Designing a nanobody against a DUF2218 protein

A beta-sheet surface that mixes acidic and basic side chains with exposed leucines poses an awkward chemical problem: a binder must cover the nonpolar patches without burying neighbouring charges unpaired. The site on this target, a DUF2218 domain-containing protein from Pseudomonadaceae, was such a surface. All structures and binding effects described here were computed and would need experiments to confirm them.

The target sequence was: MLTTYATLDTSEAHRLIKRLCAHWSHKLTVEAEDGLGRIDFGESRCLLTADTERLHIKLDCPDEAASGRMQQVVFDHLKRMAKAELAEPLWSSSNVE

The starting nanobody was: QVQLVETGGGLVQPGGSLKLSCAASGSTSRIVLVGWYRQAPGKQRELVATMFLSGRAVSEDSVKGRFTISRDNAKNTVYLQMNSLKPEDTAVYYCNAITRSNLRFDYWGQGTQVTVSS

Backbone model:
């Protein structure tokens, strides 16, 4: 399983987590709390956390091809849901403070 | 800086039980999210179980019904109870946690070895 991380600069992080989790809640196992979201895509999993100015994304995927697909799926949905434009994320295999 | 330390690994016979502990040091901040992962020889690391702040716990299909994640907030410690162990559970087990004070950074422990063998 490959773990990848991205951080998006946004003031909408809490709203985006709620919207993204609600989007899949009728099809998938989704757990959401204020500022935290987890979406189970089956073989892949997405963790979302929020602070005031950032949205943090952690993806666990079975292989590199699945990672690429899920990175694009998650960002495309967030981009459509955001009121302000989101910059393209830099995906990394390690978390950075 | 937060450091996670896993303990409780060891050698156990098939059908046996172990309880792993993950303790945070260097932080007064509460653990918000915890995951247990494992990596068997020659395989990629896989998620085993997750617990949210609410106490909601999710175990993956490969260990469902056998492994239980729990926490003791007073000790800032998370546990993985492993029952009905099988040789295929042999792996290094890692805990992974996010704290309330630093939601953008997850911490990894060094791992503890679990070996299930006759």
């Amino acid at each position: 399983m490959l773990t990848t991380y991205a951080t998006l600069d946004t003031s909408e992080a809490h709203r985006l987590i709620k919207r993204l989790c609600a989007h899949w809640s009728h099809k998938l196992t989704v757990e959401a709390e204020d500022g935290l979201g987890r979406i189970d895509f089956g073989e892949s999993r997405c963790l979302l956390t929020a602070d005031t100015e950032r949205l943090h994304i952690k993806l666990d995927c079975p292989d590199e091809a699945a990672s690429g697909r899920m990175q694009q799926v998650v960002f495309d949905h967030l981009k459509r849901m955001a009121k302000a434009e989101l910059a393209e994320p830099l995906w990394s295999s390690s978390n950075v403070e | 800086q937060v450091q996670l330390v896993e303990t409780g690994g060891g050698l156990v016979q098939p059908g046996g039980s172990l309880k792993l502990s993950c303790a945070a040091s260097g932080s007064t901040s509460r653990i918000v999210l915890v995951g247990w992962y494992r990596q068997a020889p020659g395989k990629q690391r896989e998620l085993v179980a997750t617990m949210f702040l609410s106490g909601r716990a999710v175990s993956e299909d490969s260990v469902k019904g056998r492994f239980t994640i729990s926490r003791d907030n007073a000790k800032n410690t998370v546990y993985l109870q492993m029952n009905s162990l099988k040789p295929e559970d042999t792996a290094v087990y890692y805990c992974n946690a996010i704290t309330r004070s630093n939601l953008r950074f997850d911490y990894w422990g060094q791992g503890t070895q679990v070996t299930v063998s006759s």

Residues were numbered sequentially along each chain, with no antibody numbering scheme. Initially, the binder's CDR1 loop rested on target Leu47, CDR2 met target Glu31 and Glu33, and CDR3 reached target Tyr5, Lys58 and the C-terminal tail. Each round tested a substitution on the incumbent, the best design up to that point.

Round 1 changed binder Asp106 to Ala, and all told, the variant was predicted to bind more weakly. This CDR3 aspartate had formed a salt bridge with target Lys58 and hydrogen bonds with target Tyr5 and Asn95. Alanine could offer neither kind of interaction, which probably explained the loss, although the variant could not be placed reliably on the target. The starting design remained the incumbent.

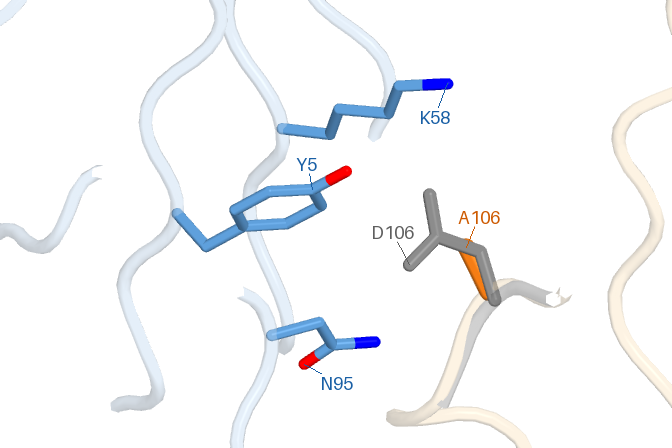
Binder Asp106 to Ala, with the old side chain in gray, the new one in orange, and target Tyr5, Lys58 and Asn95 in blue. Here and below, any dashes link polar atoms that lie close in one sampled model; only those that persist from model to model count as bonds in the text.

When Leu53 to Arg was introduced into the binder's CDR2 in round 2, predicted binding improved greatly. Both side chains only grazed target Glu33, while the binder shifted and lost hydrogen bonds to target Thr49, Lys58 and Asp60. Direct contacts therefore did not explain the gain, though longer-range attraction between arginine and the nearby glutamates may have contributed. This variant became the incumbent.

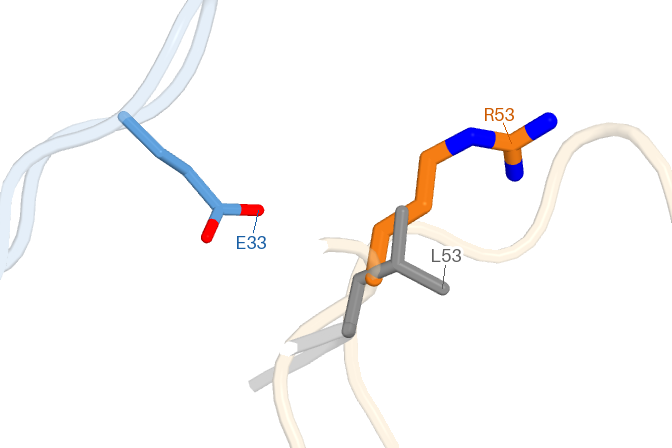
Binder Leu53 to Arg, beside target Glu33.

Where binder Phe105 was changed to Trp, in round 3, predicted affinity slipped. The CDR3 phenylalanine had made no persistent contact, whereas tryptophan lay against target Tyr5, Leu47, His56, Ile57 and Lys58. Elsewhere, binder Ser54 lost its backbone hydrogen bond to target Glu33. Accommodating the larger ring may have cost more than its added contacts returned, and Phe105 was kept.

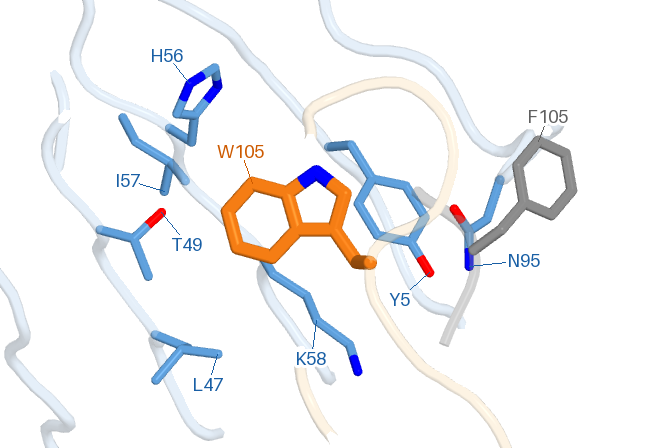
Binder Phe105 to Trp, with target Tyr5, Leu47, Thr49, His56, Ile57, Lys58 and Asn95.

With Phe52 to Tyr in place in round 4, the binder was predicted to underperform the incumbent. The CDR2 phenylalanine had rested on target Glu31 and Leu36. Tyrosine kept these contacts and added target Glu33, but binder Thr50 left target Arg38 and binder Ser54 lost its backbone hydrogen bond. The extra hydroxyl seemed to unsettle its neighbours, and the substitution was dropped.

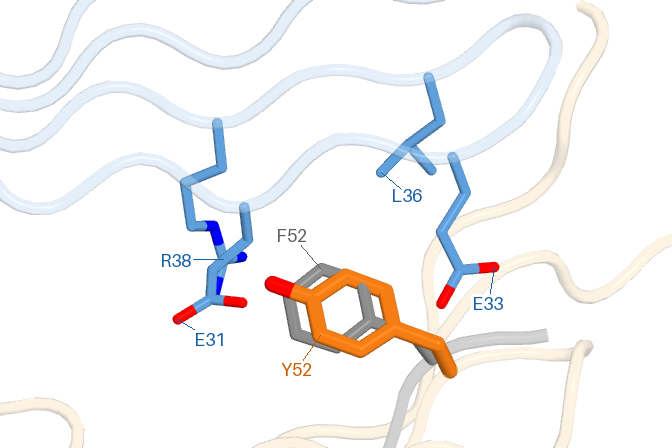
Binder Phe52 to Tyr, with target Glu31, Glu33, Leu36 and Arg38.

When the binder underwent Leu33 to Asp in round 5, its complex with the target was expected to form far less readily. This CDR1 leucine had made a hydrophobic contact with target Leu47, and the aspartate variant yielded no trustworthy binding geometry. Stripping water from a carboxylate to set it against a leucine was probably too costly. Leu33 stayed.

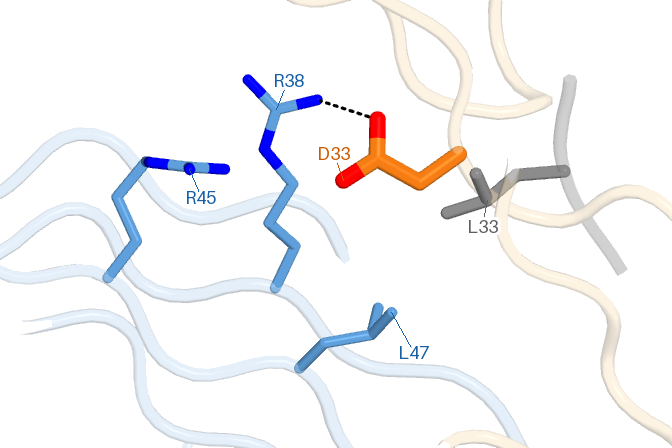
Binder Leu33 to Asp, with target Arg38, Arg45 and Leu47.

In round 6, binder Val32 to Leu raised predicted affinity. Valine at this CDR1 position had touched target Leu36, and the longer leucine reached target Thr49 as well. Binder Leu103 also settled onto target Leu47 and Thr49. The added nonpolar packing apparently outweighed the loss of binder Leu33's contact with target Leu47 and of binder Asp106's salt bridge. Leu32 joined Arg53 in the incumbent.

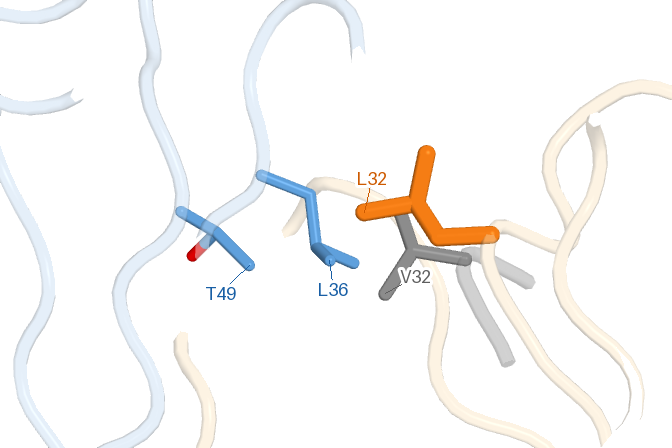
Binder Val32 to Leu, beside target Leu36 and Thr49.

Round 7 changed binder Asn102 to Ile, and on balance the variant was predicted to bind more weakly. The CDR3 asparagine had leaned on target His56, but isoleucine only brushed target Asp51. The binder moved, gaining some contacts while its Leu103 left target Tyr5 and Leu47. A branched, nonpolar side chain may have suited this polar corner poorly, and it was not adopted.

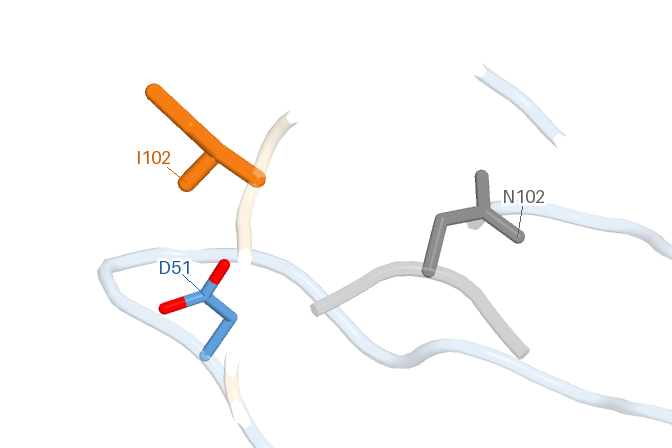
Binder Asn102 to Ile, near target Asp51, with the old binder superimposed on the new pose.

Once Arg53 to Gly was introduced into the binder in round 8, predicted binding weakened sharply. Glycine, like arginine, hardly met target Glu33, yet the binder shifted and its Leu32 and Leu103 lost packing contacts. Since both leucine and glycine fared much worse than arginine here, positive charge was a plausible advantage, even without a salt bridge. Arg53 was retained.

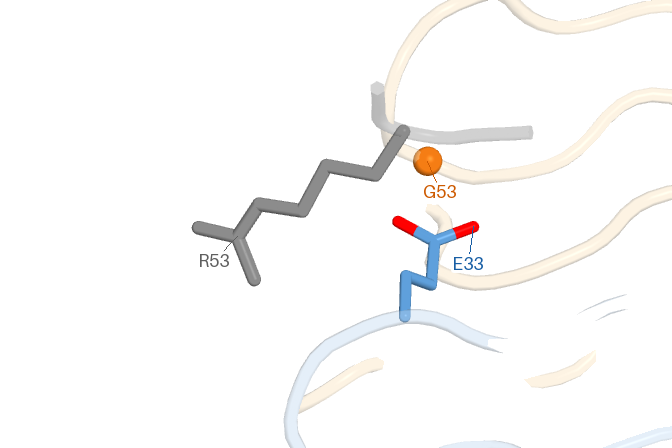
Binder Arg53 to Gly, beside target Glu33.

Where binder Phe52 to Tyr was tried again in round 9, now alongside Leu32, computed affinity fell. Phenylalanine had covered target Glu31, Glu33, Leu36 and Arg38, and tyrosine gave up Arg38. Binder Asp106 recovered its salt bridge, but binder Ser54 again lost its backbone hydrogen bond to target Glu33. The repetition supported the idea that the hydroxyl disturbed CDR2, and Phe52 stayed.

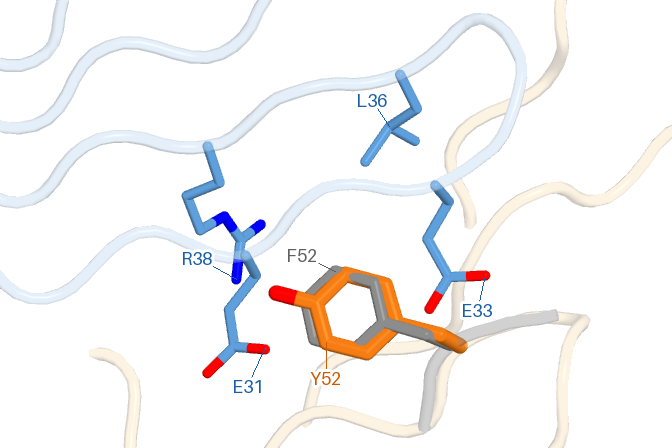
Binder Phe52 to Tyr, among target Glu31, Glu33, Leu36 and Arg38.

With Arg100 to Trp in place in round 10, the binder was predicted to fall far short of the incumbent. The CDR3 arginine had only skimmed target Thr49, Ala50, Asp51 and His56, and tryptophan found no lasting partner. The binder repositioned, exchanging contacts as far away as CDR2. The faint original contacts did not explain so large a loss, though added bulk or lost attraction to target Asp51 might have. Arg100 was kept.

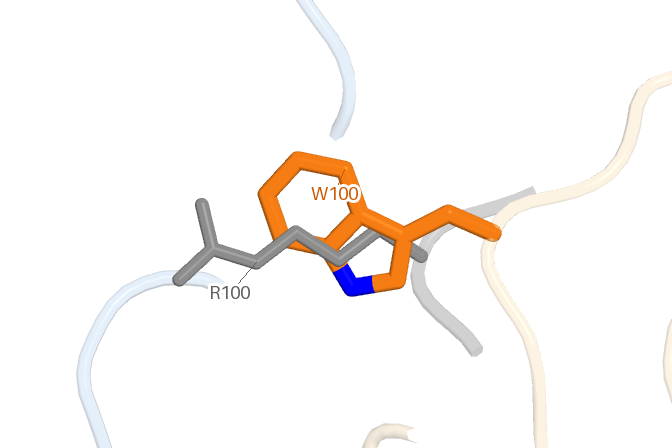
Binder Arg100 to Trp, with no target residue close enough to be drawn.

After the binder underwent Arg56 to Tyr in round 11, the complex was expected to form much less readily. This CDR2 arginine had lain along target Glu31 and formed a salt bridge with it. Neutral tyrosine made no consistent contact, and in the shifted complex binder Leu32 left target Thr49. The charge pair had probably helped anchor the loop, and the incumbent stood.

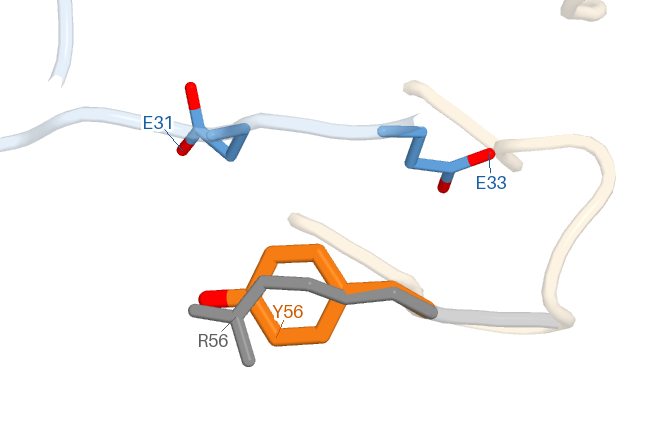
Binder Arg56 to Tyr, with target Glu31 and Glu33.

The effect of binder Ser101 to Gly, in round 12, was to raise predicted affinity. Serine had made glancing contact with target Thr49 and His56, and glycine added only a similarly faint touch on target Asp51. These contacts did not account for the gain. Glycine's greater backbone freedom may have let CDR3 turn with less strain. Gly101 was carried forward with Leu32 and Arg53.

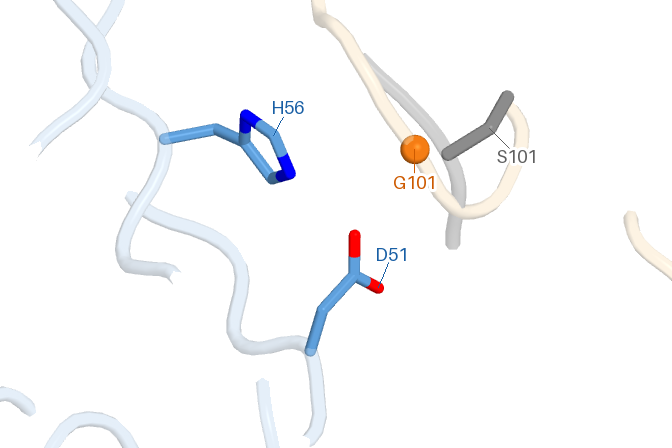
Binder Ser101 to Gly, near target Asp51 and His56.

Round 13 changed binder Leu32 to Gly, and all told, the variant was predicted to bind far more weakly. Leucine had spanned target Leu36 and Thr49, whereas glycine scarcely reached target Glu33 and Leu36. The binder shifted, and its Phe52, Ser54 and Arg56 each lost contact with a partner. Leucine thus surpassed both valine and glycine, suggesting that this position needed nonpolar reach. Leu32 remained.

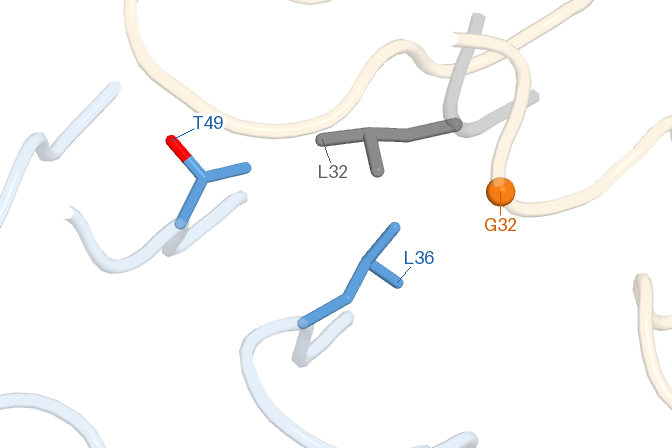
Binder Leu32 to Gly, beside target Leu36 and Thr49.

When Phe105 to Trp was introduced into the updated binder in round 14, predicted binding stayed about the same. Phenylalanine had just brushed target Glu97, while tryptophan pressed against target Tyr5, His56, Ile57, Lys58 and Asn95. As the complex rearranged, however, binder Arg56 lost its packing against target Glu31, and binder Glu60 lost its salt bridge to target Arg38. Gains and losses seemed to cancel, and the incumbent was unchanged.

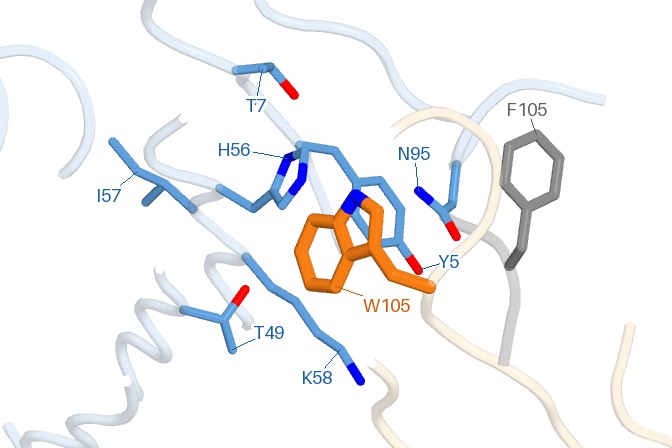
Binder Phe105 to Trp, with target Tyr5, Thr7, Thr49, His56, Ile57, Lys58 and Asn95.

With Asn102 to Trp in place in round 15, the binder was predicted to trail the incumbent. Asparagine had lightly touched target Thr7 and His56, and tryptophan held no stable contact. Despite some gains elsewhere, binder Ser54 lost its backbone hydrogen bond and binder Glu60 its salt bridge to target Arg38. As with isoleucine, hydrophobic bulk seemed unhelpful here, and the substitution was discarded.

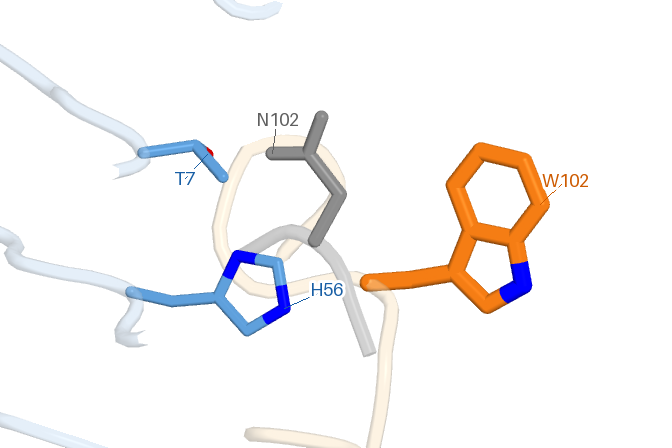
Binder Asn102 to Trp, near target Thr7 and His56.

When the binder underwent Asn102 to Arg in round 16, the complex was expected to form more readily. Asparagine's marginal contacts gave way to backbone hydrogen bonds with target Asp51 and His56, and binder Gly101 gained one with Asp51 as the binder shifted. The arginine also lay against target Arg54 despite their like charges. The new bonds apparently outweighed that repulsion and the loss of binder Leu103's packing against target Tyr5 and Leu47. A flexible, polar side chain may have seated the loop better than isoleucine or tryptophan could. Arg102 entered the incumbent.

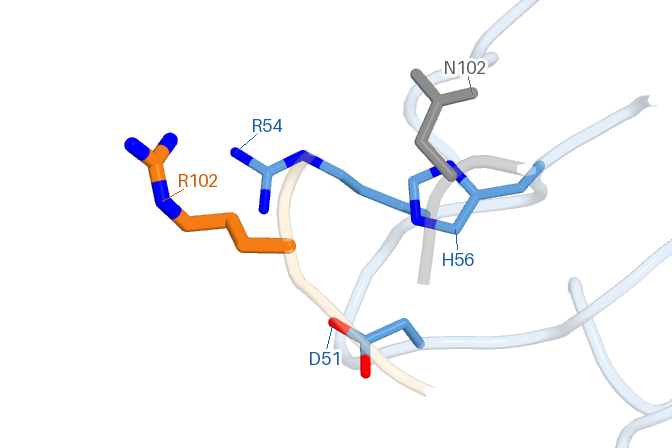
Binder Asn102 to Arg, near target Asp51, Arg54 and His56, with the old binder superimposed on the new pose.

In round 17, binder Phe52 to Leu lowered predicted affinity greatly. Phenylalanine had covered target Glu31, Glu33 and Leu36, but leucine reached only Glu33, and binder Leu32 also came away from target Leu36. Together with the tyrosine results, this suggested a need for a broad, flat ring without a polar tip. Phe52 was kept.

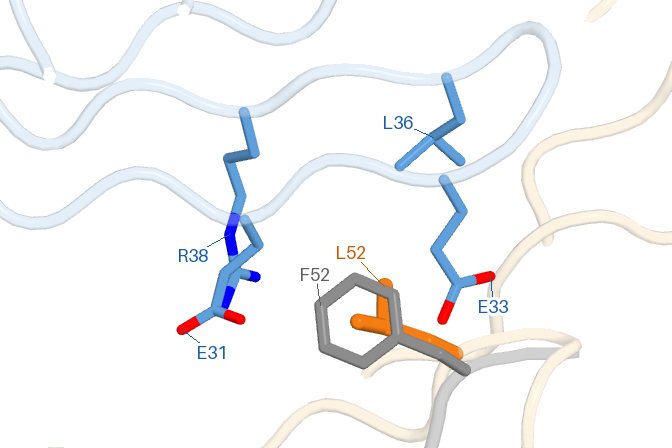
Binder Phe52 to Leu, with target Glu31, Glu33, Leu36 and Arg38.

The best design overall came from round 16 and combined Val32 to Leu, Leu53 to Arg, Ser101 to Gly and Asn102 to Arg. It was predicted to bind far better than the starting nanobody, and its interface was modelled with confidence.

Its sequence was: QVQLVETGGGLVQPGGSLKLSCAASGSTSRILLVGWYRQAPGKQRELVATMFRSGRAVSEDSVKGRFTISRDNAKNTVYLQMNSLKPEDTAVYYCNAITRGRLRFDYWGQGTQVTVSS

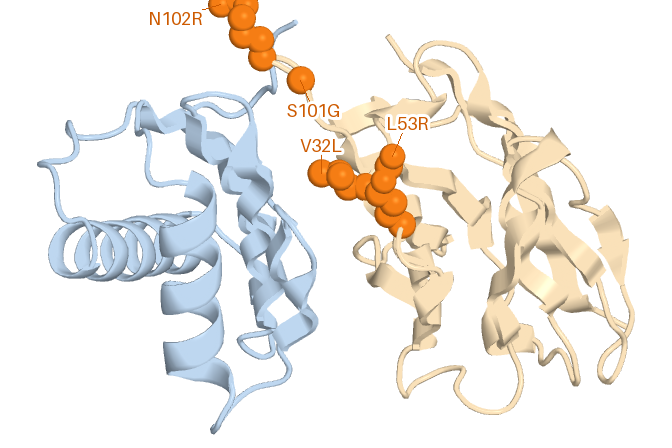
The whole final complex, with the target in pale blue, the binder in pale orange, and the side chains that differ from the start as orange spheres.

Opposite target Glu31 and Glu33, the predictions favored a positively charged CDR2, with binder Arg56 forming salt bridges, Arg53 nearby, Ser54 supplying hydrogen bonds and Phe52 providing a plain aromatic ring. Over target Leu36, Leu47 and Thr49 they favored aliphatic side chains, notably leucines at binder positions 32 and 33. In CDR3 they favored keeping Arg100, pairing Gly101 with Arg102 for backbone hydrogen bonds to target Asp51 and His56, and placing Phe105 and the Asp106 carboxylate against target Tyr5, Lys58 and Asn95.

The predictions disfavored removing the binder's charges at positions 53, 56, 100 or 106, putting an acid at 33, shortening 32, swapping Phe52 for tyrosine or leucine, and placing hydrophobic bulk at 102. Tryptophan brought no predicted benefit at any position tried, even where it touched more of the target.